Q: What chemical problem does this site on a bacterial DUF2237 domain-containing protein pose for a nanobody?

A: It is built mostly of loops, where aromatic rings lie among charged side chains and exposed backbone. A binder has to cover the greasy surfaces without stranding the polar groups.

Q: The target sequence is: MNDVKNVFGEKLIGCCTDPMTGFYRDGYCRTSPADTGTHVVCAVMTEEFLDYTKSKGNDLSTPIPAYQFPGLKPGDKWCLCVNRWLEAEKAGVAPFIDLEATDQKALQYTSIHVLKTYAI

The starting nanobody is: EVQLVESGGGLVQPGRSLTLSCAASGFTISTRTMGWYRQAPGKQRELVAAIGRDGTDYADSVKGRFTISRDNAKNSIYLQMNSLRPEDTALYYCAATVNEYIPFGYWGQGTQVTVSS

This is the structural model for those sequences.
């Protein structure tokens, strides 16, 4: 588990701890067979993406304090479901990505060339 | 209304086994990823095991010794802990995912496991 590789084949680095992101809430955009959403894309939130993804049923902007979810704001980093990122990319509103913090499993869904065009 | 209630913790000697249970109410576990976390005094809470629709995951420190399982009919998950070691001493929490974009957000109160000779 701790030898998880990013999309460059290098050691995966942390995405963000404030807000605390990751499928396992440990700051890493890593996945496992238990993570059916494949939360591997470390993305930098924008207002446009947050509004768009909310309109598609993925509300990341509304706080839910009971679940320790503060609601995301533009500039926050978050481990997105890969298919939610791809949905936004097809619509022309995908956020930029920290590729060093993005799990190589994203390459099962799209190419490194596509991901590099969104590199921060 | 959502509740996760852990049970089965206790004091055990090194090398022994223990089974933890977590009963869920207010939601159906078959639609969620369920997990066990643990937290020892002075340490960060860490994932121990997770079970989702498509598979499981384990922390490296427990692979081969611990097994997570699910009983959908009882709306419960379990953690079978074998070959217990003093470093397994911790408060063990049951957890569940909330939805597709807020992974683990439901938490139990925890059950204490103490491994000591």

How should I read the comparisons?

A: Structures and binding effects alike are computed, not measured, and each verdict reflects how a structure predictor rates the interface. Every mutant is compared with the current lead, initially the starting nanobody. Numbering is sequential along each chain and follows no antibody scheme.

Q: What does p.Ala50Val do? The binder's Ala50, in CDR2, rests against target Tyr24.

A: It ranks lower, and no reliable pose emerges. There may be too little room beside the ring for a branched side chain.

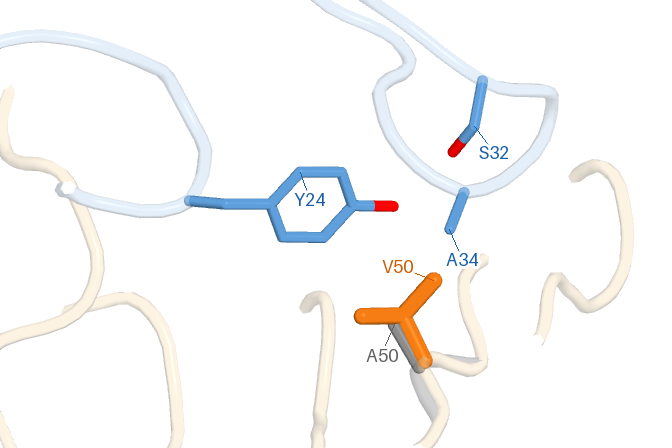
The change p.Ala50Val overlaid on the earlier pose, with the old side chain gray, the new one orange, and target Tyr24, Ser32 and Ala34 blue. The close-ups each come from a single predicted structure, whose polar contacts are dashed; only those that persist from model to model count as bonds in the text.

Q: In CDR3, Tyr106 lies against target Tyr67 and hydrogen-bonds to it. What about p.Tyr106Phe?

A: It is predicted to be neutral, so the current lead stays. Phenylalanine keeps the packing without the hydrogen bond, suggesting that bond adds little.

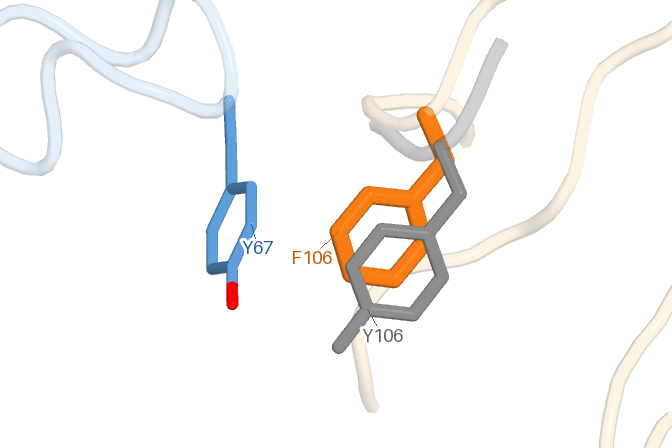
The change p.Tyr106Phe beside target Tyr67.

Q: Thr33, in CDR1, touches target Phe23 and Ala34 and hydrogen-bonds to the Ala34 backbone. How does p.Thr33Leu fare?

A: The modelled interface deteriorates sharply, and the nanobody's placement becomes uncertain. Leucine is larger and lacks a hydroxyl; either could matter.

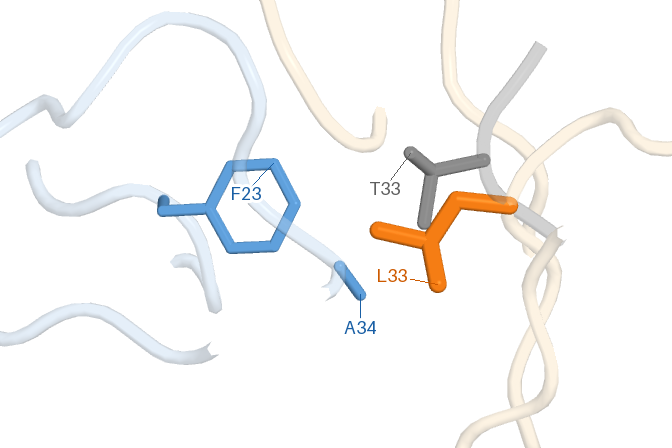
The change p.Thr33Leu with target Phe23 and Ala34.

Q: And p.Tyr101Trp, where the CDR3 tyrosine contacts target Asn58?

A: It ranks about level and is not kept. Tryptophan touches target Asn58, Asp59 and Leu60 and hydrogen-bonds to the Asp59 backbone, but the added contacts bring no evident advantage.

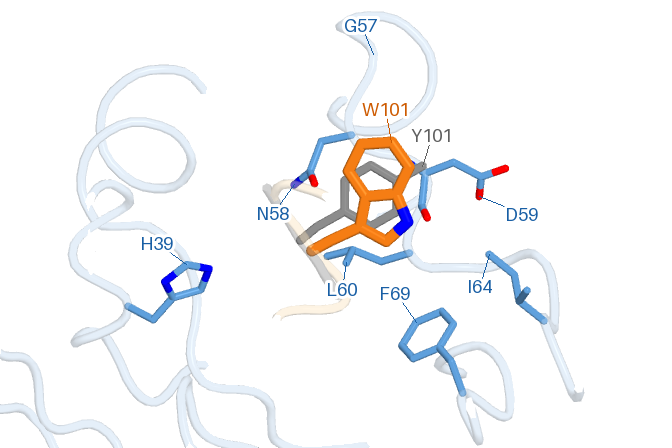
The change p.Tyr101Trp near target Asn58, Asp59 and Leu60.

Q: What if p.Thr33Trp replaces the threonine that meets target Phe23 and Ala34?

A: That is predicted to impair binding, and yields no trustworthy pose. The hydroxyl is gone again, and since tryptophan costs less than leucine, size alone seems an incomplete explanation.

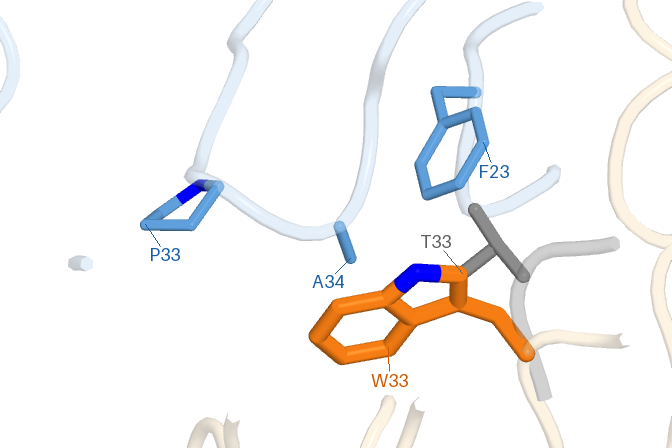
The change p.Thr33Trp with target Phe23, Pro33 and Ala34.

Q: Asp57, in CDR2, touches target Tyr24 and Ser32, hydrogen-bonds to Tyr24 and forms a salt bridge with Arg30. What follows from p.Asp57Tyr?

A: The mutant ranks far lower and cannot be placed confidently. A bulky neutral ring probably cannot reproduce the compact carboxylate's polar contacts.

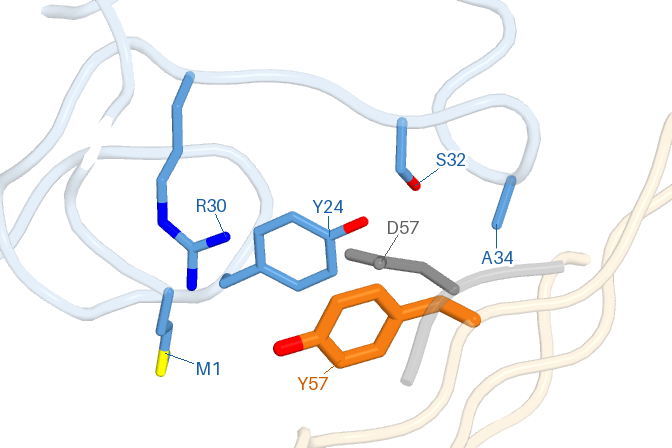
The change p.Asp57Tyr among target Tyr24, Arg30 and Ser32.

Q: Arg53, also in CDR2, only grazes target Thr36. What is the effect of p.Arg53Leu?

A: The ranking is essentially unchanged, and arginine stays. Leucine finds no consistent partner, so this position looks peripheral.

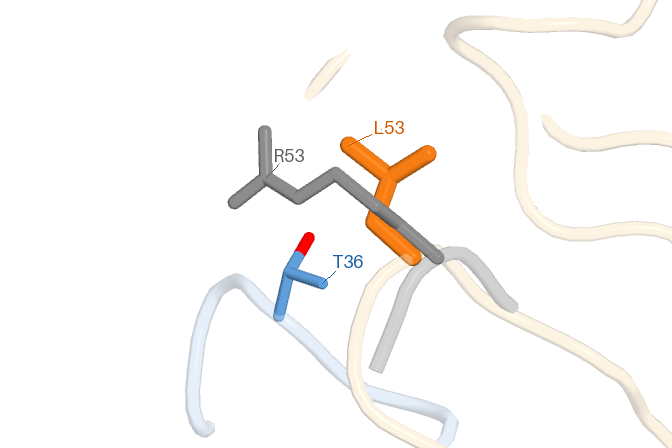
The change p.Arg53Leu near target Thr36.

Q: What about p.Tyr106Thr, replacing the ring that packs against and hydrogen-bonds to target Tyr67?

A: The modelled interface improves greatly, and this becomes the current lead. Thr106 merely brushes Tyr67, but binder Val2 now meets that ring, binder Trp107 reaches target Arg25, and binder Phe104 forms a backbone-to-backbone hydrogen bond with target Phe23. The smaller residue may let its neighbours settle closer. Binder Asp57 loses its salt bridge to Arg30, which therefore seems dispensable.

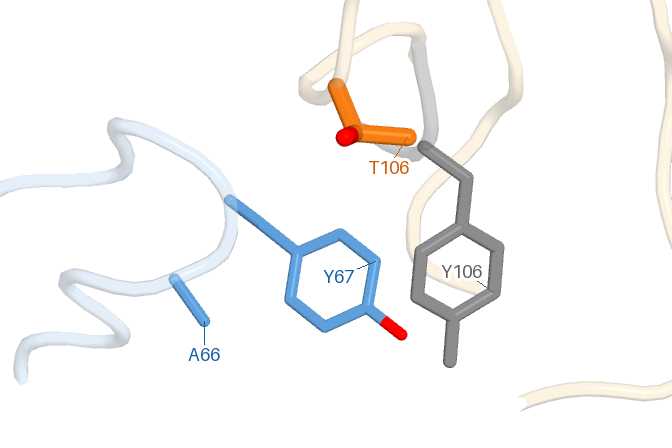
The change p.Tyr106Thr beside target Ala66 and Tyr67.

Q: Thr33 still touches target Phe23 and Ala34 and bonds to the latter's backbone. How does p.Thr33Val compare?

A: It is predicted to be strongly deleterious. Valine, nearly threonine's shape, keeps the packing but loses the hydrogen bond. Although contacts also shift elsewhere, this points to the hydroxyl, which leucine and tryptophan lack too.

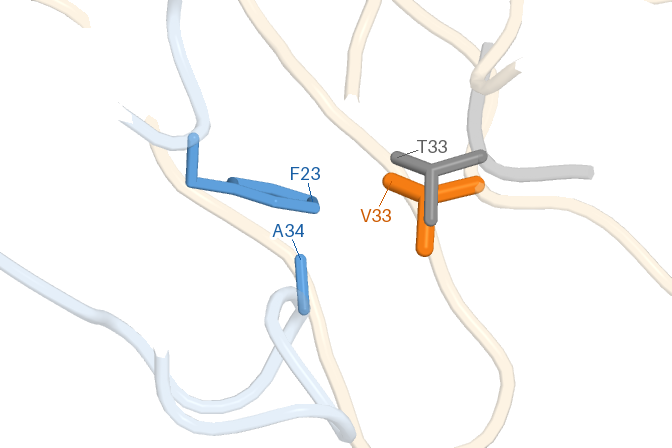
The change p.Thr33Val with target Phe23 and Ala34.

Q: Arg32, in CDR1, has no persistent target contact. What happens with p.Arg32Gly?

A: It ranks much lower. Glycine has no contact either, so direct interactions do not explain this. Binder Val2 leaves target Tyr67 and binder Thr97 leaves Phe23 while other contacts form, perhaps because arginine helps hold the loops in shape.

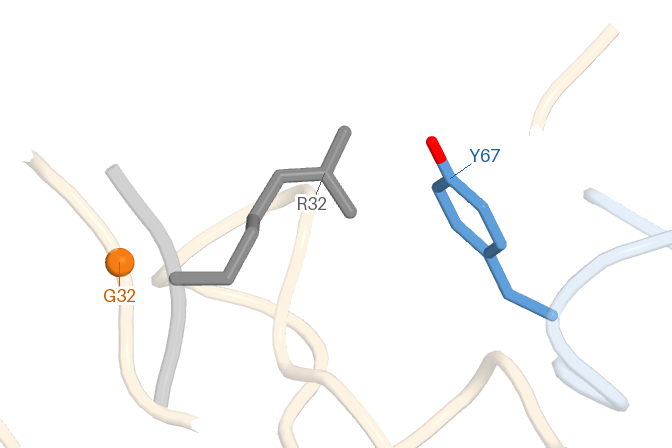
The change p.Arg32Gly near target Tyr67.

Q: In the current lead, Tyr101 touches target Gly57, Asn58 and Arg84, hydrogen-bonding to Arg84 and, through its own backbone, to His39. What does p.Tyr101Asp do?

A: It is predicted to improve binding substantially and joins p.Tyr106Thr in the current lead. Aspartate keeps the His39 and Asn58 contacts and forms a salt bridge with Arg84, on a target helix. Charge pairing probably offers what neither aromatic ring does. Binder Arg32 also gains a hydrogen bond to target Tyr67, and binder Thr106 one to the Ala66 backbone.

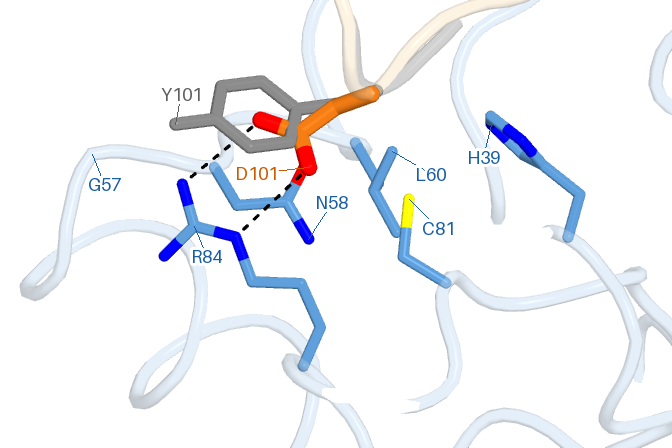
The change p.Tyr101Asp with target His39, Asn58 and Arg84.

Q: Phe104, in CDR3, sits against target Phe23 and Tyr24, and its backbone hydrogen-bonds to Phe23 and Arg25. And p.Phe104Gly?

A: The modelled interface deteriorates severely. Glycine scarcely reaches Phe23 and Arg25, and binder Thr33 loses its Phe23 contact and its bond to Ala34. The ring likely anchors this whole patch.

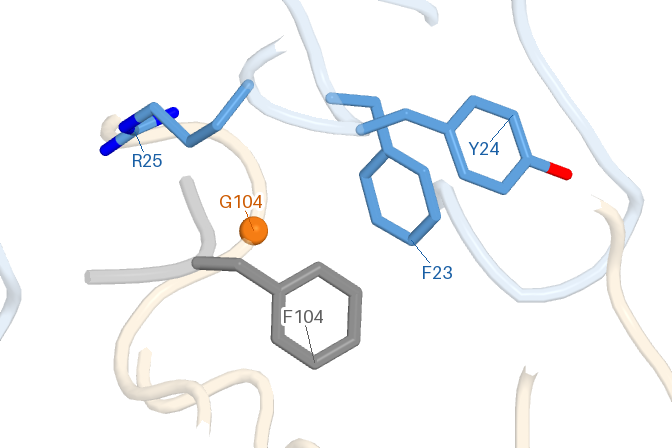
The change p.Phe104Gly with target Phe23, Tyr24 and Arg25.

Q: With Arg32 now hydrogen-bonded to target Tyr67, how does p.Arg32Asn rank?

A: Far lower. Asparagine makes no lasting contact, and binder Val2 and Thr97 lose the same packing as with glycine. That repetition suggests arginine has a supporting role beyond its own hydrogen bond.

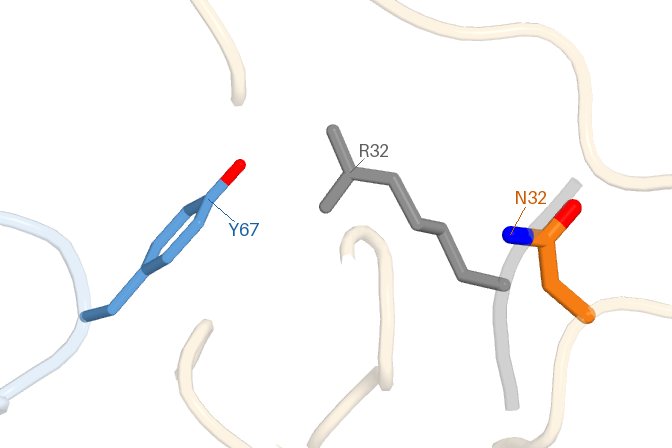
The change p.Arg32Asn near target Tyr67.

Q: What about p.Phe104Tyr, adding a hydroxyl to the ring against target Phe23 and Tyr24?

A: It is predicted to impair binding markedly. Tyrosine keeps the Phe23 packing and the Arg25 bond, but loses Tyr24 and the backbone bond to Phe23. The spot apparently needs a ring yet accommodates a polar tip poorly.

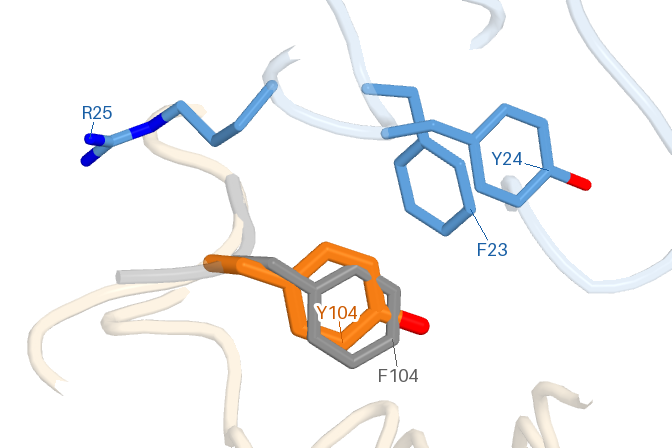
The change p.Phe104Tyr with target Phe23, Tyr24 and Arg25.

Q: Val98, in CDR3, contacts target Ile64 and Tyr67. What comes of p.Val98Leu?

A: It ranks higher and is carried into the current lead. Leucine has the same partners, while binder Val2 loses touch with Tyr67. The longer side chain may fill this hydrophobic spot better, though the contacts alone do not show why.

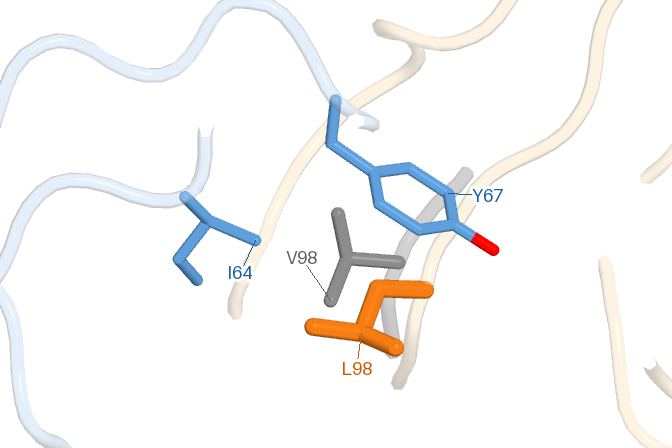
The change p.Val98Leu beside target Ile64 and Tyr67.

Q: Thr56, in CDR2, lightly brushes target Pro33 and Ala34. How does p.Thr56Phe do?

A: The prediction is neutral, and threonine stays. The ring makes the same glancing contacts, so its extra surface probably goes unused.

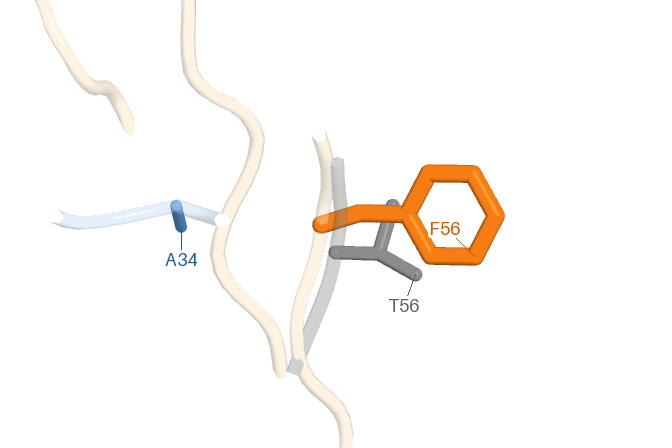
The change p.Thr56Phe near target Ala34.

Q: Asp57 now hydrogen-bonds to target Tyr24 and touches Ser32. What about p.Asp57Met?

A: This mutant ranks far lower. Methionine retains Ser32 but loses the Tyr24 bond. Together with the tyrosine result, that suggests a need for a short hydrogen-bond acceptor.

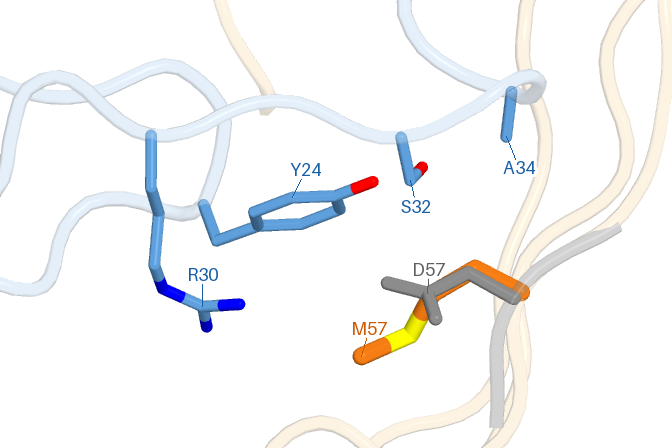
The change p.Asp57Met among target Tyr24, Arg30 and Ser32.

Q: Which design comes out best overall?

A: The one carrying p.Val98Leu + p.Tyr101Asp + p.Tyr106Thr, which ranks far above the start and has a confidently predicted interface. Its sequence is: EVQLVESGGGLVQPGRSLTLSCAASGFTISTRTMGWYRQAPGKQRELVAAIGRDGTDYADSVKGRFTISRDNAKNSIYLQMNSLRPEDTALYYCAATLNEDIPFGTWGQGTQVTVSS

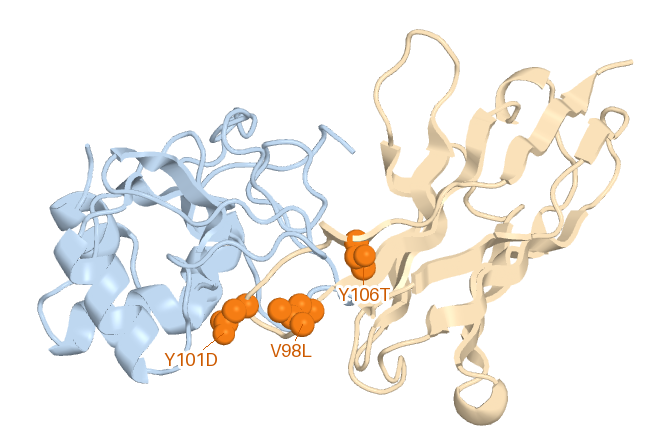
The final complex, with the target pale blue, the binder pale orange and the side chains that differ from the start as orange spheres.

Q: So what does this target want from a binder?

A: The predictions favor hydrophobic packing bordered by well-placed polar groups. Binder Phe104 covers target Phe23 and Tyr24, and binder Leu98 meets Ile64 and Tyr67. Around them, the binder does best with Thr33 offering a hydroxyl to the target's Ala34 backbone, Asp57 bonding to Tyr24, Asp101 pairing with Arg84, Arg32 reaching Tyr67, and a small threonine at 106 beside Ala66.

They disfavor hydrophobic replacements at binder positions 33 and 57, valine at 50, shortening Arg32, and removing or hydroxylating the Phe104 ring. Extra hydrophobic surface at 53 or 56, or a larger ring at 101, brings no predicted gain.